Substitutions in a minibinder against an Exidia glandulosa But2 domain protein

The target, a ubiquitin 3 binding protein But2 C-terminal domain-containing protein from Exidia glandulosa HHB12029: MRFSSLATFSAVALSIGVSAAPAGRDTLPLPTTASVWVQTHFGDTIAFLTENGQAWQWADENGTGPEIGQFDIKLVPGSMQPSGDDALVKLASKGQACSLTNDVIDCTSTGSPAVVLRAKVKTDVVGETRWFLLGGHPQFSLEALDQEKKLLAVTPDHGLGVNVYLRTDA

The starting 85-residue minibinder: MIVFEVRVPAEGHSAELKAEAEAAKDELVRNYPDVLVWIFNGEDRETGRRRVVVAVRQDKDEPDPEVVDAVARLERSMLEIARRR

Structure prediction before any mutation:
């Protein structure tokens, strides 16, 4: 049943490690500018990051809500692996570095150190190959702030575990 | 920890699907203090197919059978809503 996955647990979603062959070079360059999106482990995209680093849900059919954030993806010098699919990055929104405040991504705080995230090419459970951002072990999580916006935390203790990925085509 | 997902096509029924999910969430969290529920608008980014997604987490090695049953009932009722015209 395509609509029902009740018996399908996070273990299937956690098989992201079953990735495409190590073709590496000719598949997906690291972008320098991207939007940042949140998907469940079963592959539905459920949120995007605003310029402030908060995760907002998709608006209903009417499409109202804040603008999708556009982020500079800043490669940490020397961190790109020879495979070209694994690196360390920092995020910035409109010149403001994104940092961690109480384990939550925040792109509004001045003077805080930029968070360093691992970026890695993976193929998700629905077969799409993307640059994923990896937080702490095992992955990012969403915490409820209110019905429409969530805090993106780097620890699963606070909420629902999710995948976070970069997108270059709006 | 165990996570369930209910994923139902929205296609014009999003508000009613969400209302059904909110009622189930209220009952689940009231009756099971170790259960968390999230309700999202979801999208398959490749096809553009939109869904209402309900994620249910129970902090146990094995879920309570009553929680499994409640999630299954929610899925059935949401699918029934999605089929209406």
């Amino acid at each position: 049943m395509r609509f029902s996955s009740l018996a399908t647990f996070s273990a299937v979603a956690l098989s992201i490690g079953v990735s495409a062959a190590p073709a590496g070079r000719d598949t997906l360059p690291l972008p320098t500018t991207a939007s940042v999106w949140v998907q469940t482990h079963f592959g539905d995209t459920i949120a995007f990051l605003t310029e402030n680093g908060q995760a907002w849900q998709w608006a209903d059919e009417n499409g109202t809500g804040p603008e999708i954030g556009q982020f500079d993806i800043k490669l940490v010098p020397g961190s790109m692996q020879p495979s070209g699919d694994d690196a360390l990055v920092k995020l910035a929104s409109k010149g403001q570095a994104c940092s961690l405040t109480n384990d939550v991504i925040d792109c509004t705080s001045t003077g805080s150190p930029a968070v360093v995230l691992r970026a890695k090419v993976k193929t998700d459970v629905v077969g799409e190959t993307r640059w994923f951002l990896l937080g702490g072990h095992p992955q990012f999580s969403l915490e409820a702030l209110d019905q429409e916006k969530k805090l993106l935390a780097v620890t699963p203790d606070h909420g629902l575990g999710v995948n976070v990925y970069l997108r270059t085509d709006a | 920890m165990i996570v369930f997902e209910v994923r139902v096509p929205a296609e014009g029924h999003s508000a009613e699907l969400k209302a059904e999910a909110e009622a189930a969430k209220d009952e689940l969290v009231r009756n099971y203090p170790d259960v968390l529920v999230w309700i999202f608008n979801g999208e398959d980014r490749e096809t553009g197919r939109r869904r209402v997604v309900v994620a249910v987490r129970q902090d146990k090695d094995e879920p309570d059978p009553e929680v499994v049953d409640a999630v299954a009932r929610l899925e059935r009722s949401m699918l029934e809503i999605a089929r209406r015209r």

The site included the target's strand around D44 and T45, a loop from Q57 to E61, and the hydrophobic side chains I46, L142 and L160. The binder faced it mainly with three strands. Every structure here was computed, and every effect on binding was judged from those models rather than measured.

1. V3M lengthened a valine in the binder's first strand that grazed target L160. The substitution was predicted to weaken binding. Methionine lay against target L6 instead, suggesting that a long, flexible side chain fitted less well here. The starting sequence remained the working design.

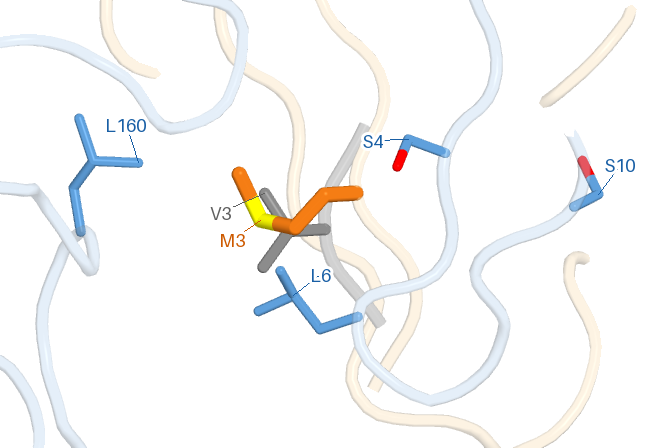
V3M near target L6 and L160, with the old side chain gray, the new one orange and target residues blue. The close-ups each come from a single predicted structure, whose polar contacts are dashed; the description keeps to bonds found in a majority of the models.

2. V3A, E5L, D44N and E75D came together. Binder E5 had hydrogen-bonded to target T40 and packed against T40 and F42, while E75 rested on target S4 and L6. Binder V3 and D44 lightly touched target L160 and D44, respectively. Predicted binding weakened sharply, and the variant was dropped. The binder shifted, L5 kept only the F42 contact, and A3 and D75 had no stable partners. Binder N41 also lost its hydrogen bond to the target W58 backbone, so the damage was probably spread across the interface.

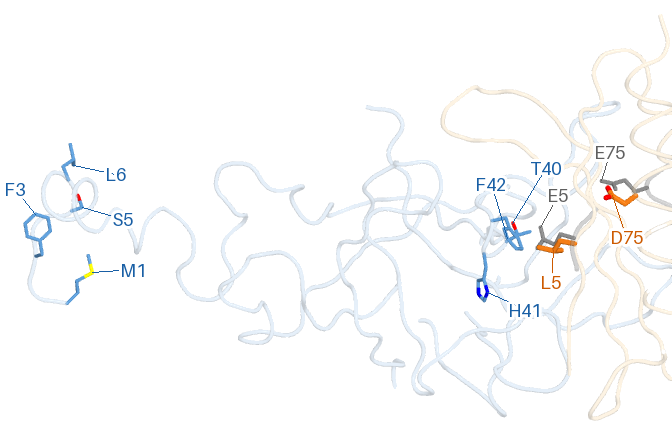
E5L and E75D with target L6, T40 and F42.

3. F4L, K18R, D44S and R45G were combined. Binder F4 had packed against target L6, and K18 formed a salt bridge with target D60. Binder D44 brushed target D44, and R45 brushed target T45, R130 and Y165. This set was predicted to strengthen binding, and all four substitutions entered the working design. G45 made a backbone hydrogen bond with target G43, although the L6 contact and the salt bridges from binder positions 7 and 18 disappeared. Glycine's flexibility may have helped the backbones pair, and serine removed an acid near target D44, but neither effect was isolated.

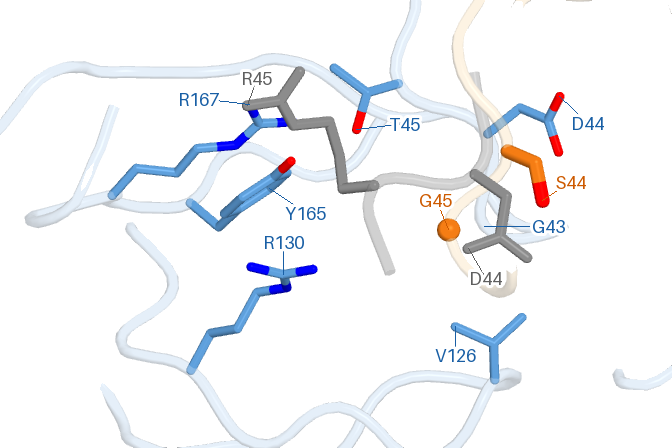
R45G and D44S beside target G43, D44 and T45.

4. The next variant carried V3I, S14V, R18D and E75Y. Binder V3 now packed against target L160, S14 hydrogen-bonded to target E61, R18 skimmed target Q57 and Q147, and E75 had no stable contact. Binding was predicted to weaken, so none was kept. In a shifted pose, V14 still touched E61 but made no hydrogen bonds, and binder N41 lost its hold on target W58 and A59. Removing serine's hydroxyl plausibly helped loosen this loop.

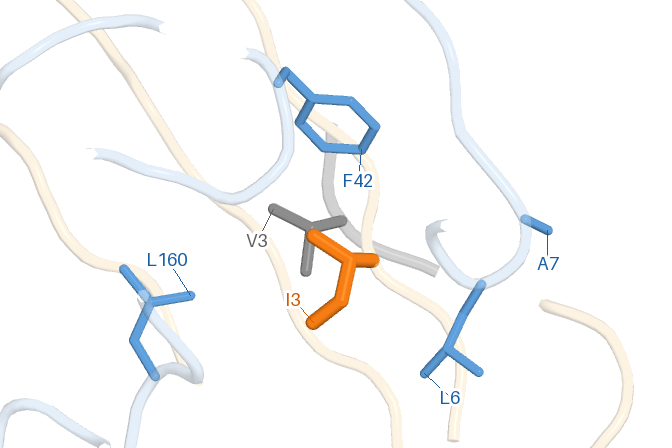
V3I with target F42 and L160.

5. A10V, S14R, S44V and R57S altered two binder residues that contacted target E61, A10 and S14, along with S44, which grazed target D44, and R57, which hydrogen-bonded to the target G159 backbone. The prediction was for much weaker binding, and the variant was set aside. The binder moved, and although V44 found target V126, the other three positions lost their former partners. Arginine's positive charge at position 14 seemingly did not replace the close fit of serine against E61.

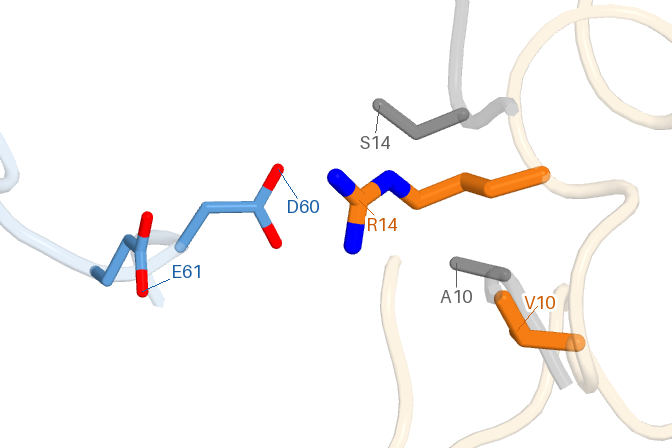
S14R and A10V near target D60 and E61.

6. E75L replaced an acid in the binder's second helix that had no lasting target contact. Predicted binding was essentially unchanged, and E75 stayed. Leucine found no partner either, consistent with this position now lying outside the interface.

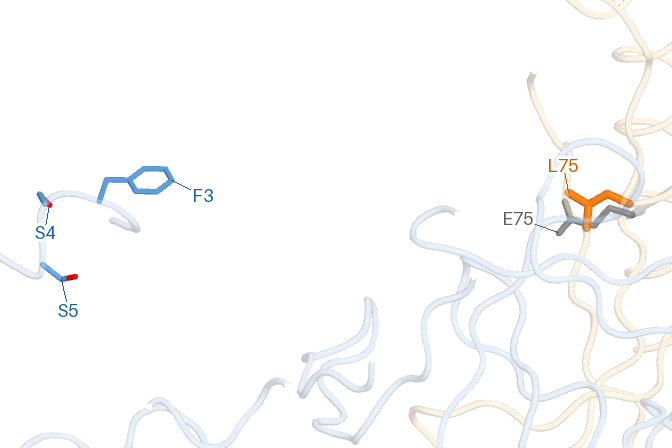
E75L with target F3, S4 and S5.

7. W38Y, N41K, R50Y and L79F were made together. Binder W38 had covered target G159 and L160, N41 hydrogen-bonded to the backbone of target W58 and A59, and R50 lay against target W58 and E61. Binder L79 made no stable contact. These substitutions were predicted to weaken binding and were discarded. Y38 kept only L160, while K41 and Y50 kept only W58, and the backbone bond between binder G45 and target G43 vanished. Any of these losses could have contributed.

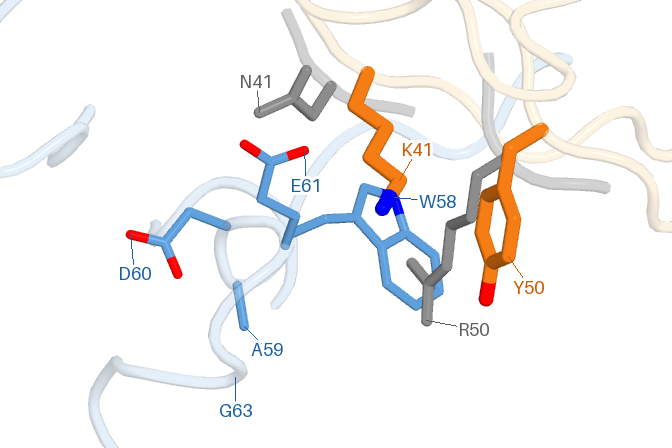
N41K and R50Y along target W58 to E61.

8. M1F, R50Y, V68L and R83Q changed binder R50, which packed against target W58 and E61, and three residues without lasting target contacts. Predicted binding fell steeply, and the working design stood. The variant could not be placed reliably on the target, so no new contacts could be read and no single substitution blamed.

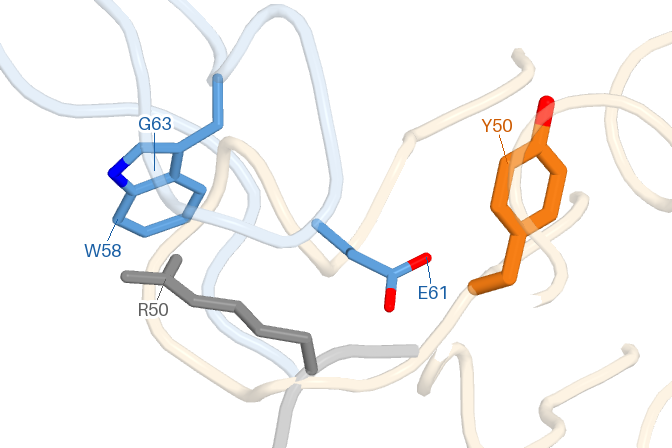
R50Y near target W58 and E61, with the variant laid onto the earlier design's pose.

9. E46R reversed the charge of a binder loop residue resting on target V126. It made little difference to predicted binding and was not adopted. Arginine only brushed V126, and binder V3 no longer packed against target L160. With a nonpolar partner, the sign of the charge probably mattered little.

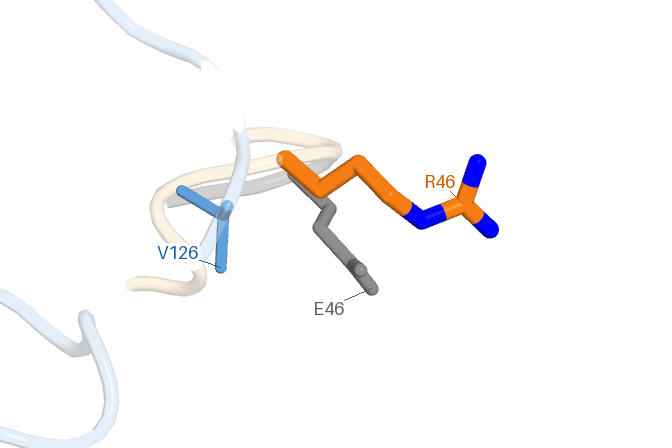
E46R beside target V126.

10. R7Q shortened and neutralized a first-strand binder residue that lay against target F42 and D44. The substitution was predicted to strengthen binding and joined the working design. Glutamine touched target R2, F42 and D44 only lightly, while binder L4 gained packing against target F3. Removing a positive charge may have let the target's N-terminal segment, including R2, settle closer, though this also brought R2 near binder R51.

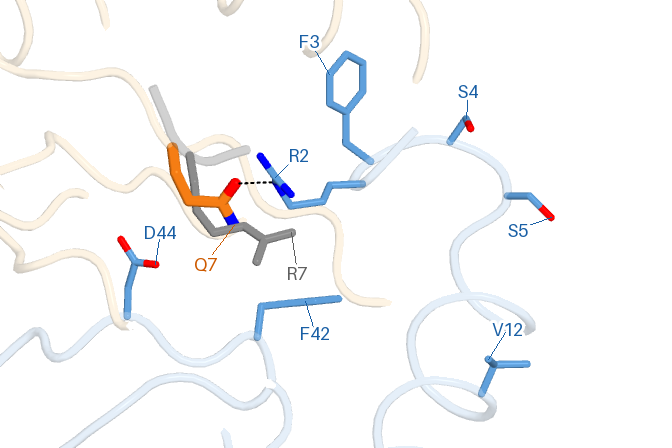
R7Q among target R2, F3, F42 and D44.

11. V3M, F40L, A55L and V71I reshaped the binder's hydrophobic side chains. V3 and A55 had packed against target L160, F40 against target I46, L142 and L160, and V71 had no stable partner. Binding was predicted to weaken greatly, and all four were rejected. L40 kept I46 and touched target Q57 but lost both leucines, while L55 met target T40 and L160. Binder S14 lost its hydrogen bonds to target E61. Leucine probably could not span the patch as the aromatic ring had, although V3M had already been unfavorable alone.

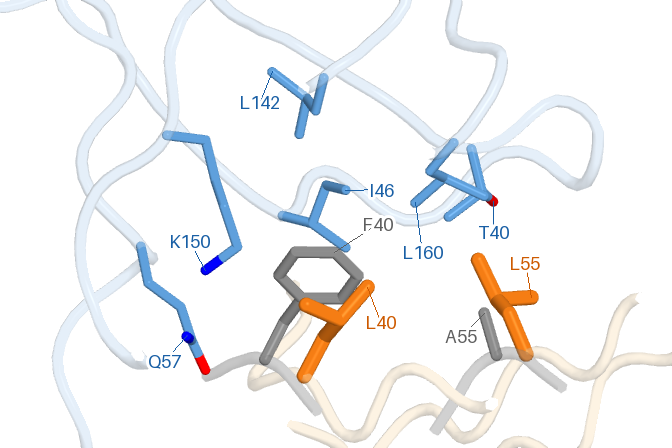
F40L and A55L with target T40, I46, L142 and L160.

12. N41V replaced a binder asparagine that packed against target W58 and hydrogen-bonded to its backbone and to target Q57. Weaker binding was predicted, so N41 was retained. Valine made only glancing contacts, and binder G12 and S14 lost their backbone bonds to target E61. Asparagine's short amide side chain likely helped secure the whole loop, a role valine's hydrocarbon could not fill.

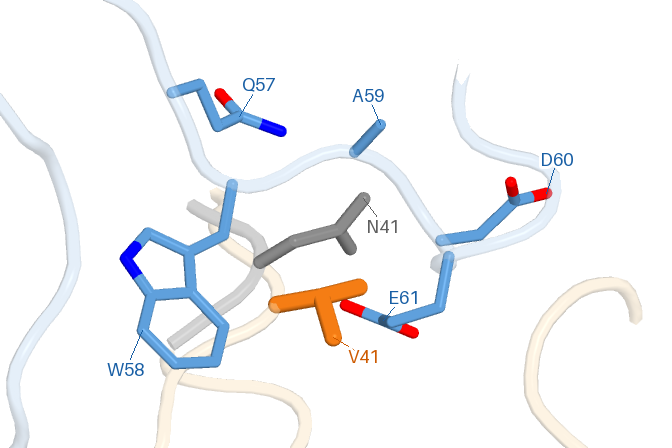
N41V against the target loop from Q57 to E61.

13. I39V, N41V, G42N and R50Q came next. Binder N41 and R50 had both packed against target W58, I39 grazed target Q57, and G42 grazed target T45, I46 and W58. The combination was predicted to weaken binding severely and was not kept. The binder adopted a different pose, with N42 against target V115 and V116 and the other three without stable contacts. Losing the N41 amide while adding a side chain at position 42 may have made the original fit untenable.

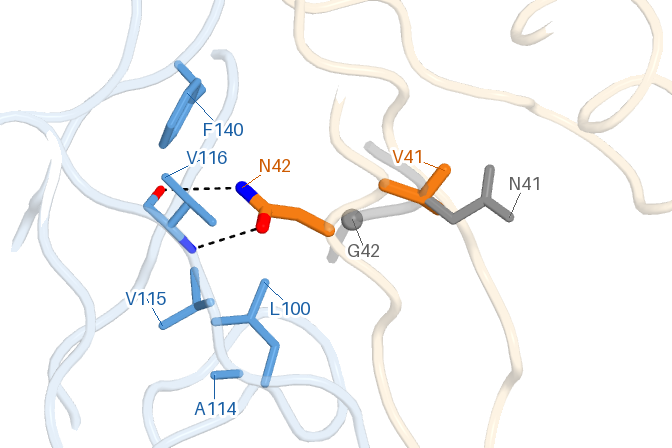
N41V and G42N near target V115 and V116, with the old binder laid onto the new pose.

14. L36R put a charge on a second-strand binder position that skimmed target H158. Predicted binding held about level, and L36 stayed. Arginine skimmed target G159 instead, as might be expected at a tolerant edge of the interface.

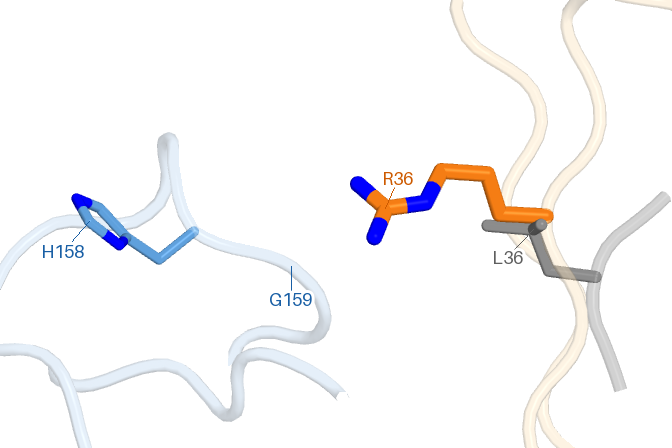
L36R near target H158 and G159.

15. E80A trimmed a residue in the binder's second helix with no stable target contact. No appreciable change in binding was predicted, and the working design was left alone. Alanine likewise touched nothing, and the loss of packing between binder L4 and target F3 suggested that this contact was dispensable.

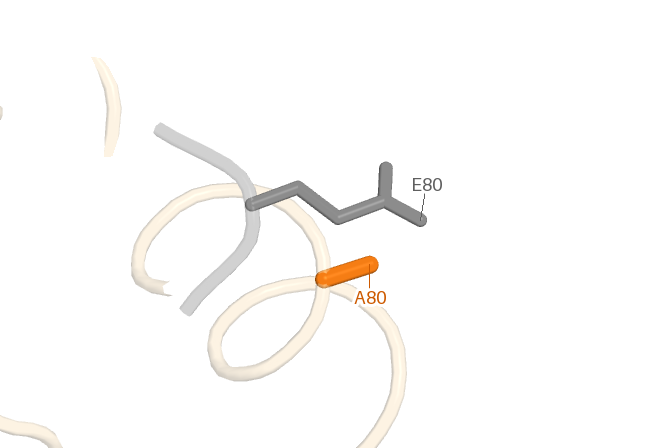
E80A, with no target residue close enough to be drawn.

16. I39M exchanged a branched binder side chain that brushed target Q57 for an unbranched one. It was predicted to weaken binding and was not carried forward. Methionine brushed Q57 too, so direct contacts did not explain the result. Binder G12 and S14 lost their backbone bonds to target E61, hinting at an indirect effect on the binder's shape.

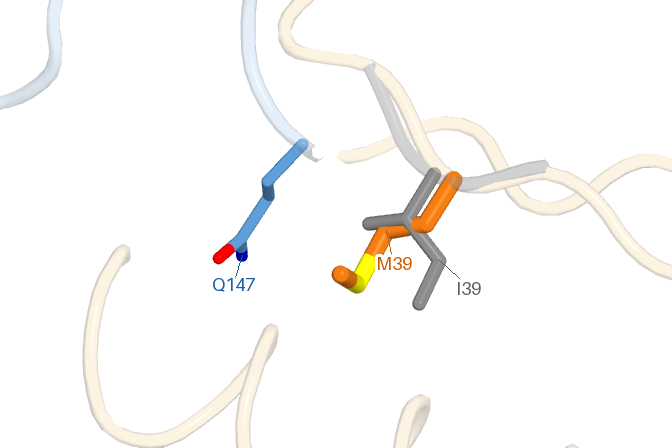
I39M with target Q147.

The best design carried F4L, R7Q, K18R, D44S and R45G, and was predicted to bind far more strongly than the starting sequence: MIVLEVQVPAEGHSAELRAEAEAAKDELVRNYPDVLVWIFNGESGETGRRRVVVAVRQDKDEPDPEVVDAVARLERSMLEIARRR

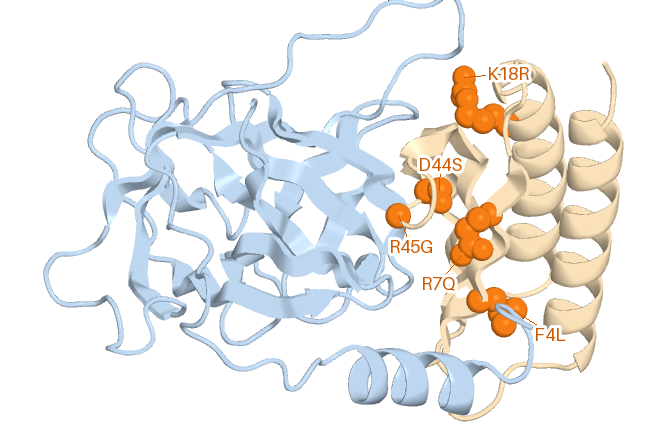
The final complex, with the target pale blue, the binder pale orange and side chains that differ from the start as orange spheres.

The predictions favored a binder that covered target I46, L142 and L160 with aromatic F40 and W38, flanked by compact V3 and A55. Along the target's Q57 to E61 loop, they favored short polar side chains at binder N41 and S14, with R50 against target W58 and backbone hydrogen bonds from binder positions 12 to 14 reaching target E61. Binder E43 paired its backbone with target T45 and formed a salt bridge with target R167. Binder E5, R51 and R57 supplied polar contacts to target T40, D44 and the D157 and G159 backbone, respectively.

Neutral glutamine was preferred to arginine at binder position 7, while S44 and G45 were supported only as part of a group. Single substitutions at binder positions 36, 46, 75 and 80 offered no predicted gain. The clearest things to avoid were methionine at binder position 3 or 39, valine at 41, and combinations that stripped hydrogen bonds from the target's Q57 to E61 loop.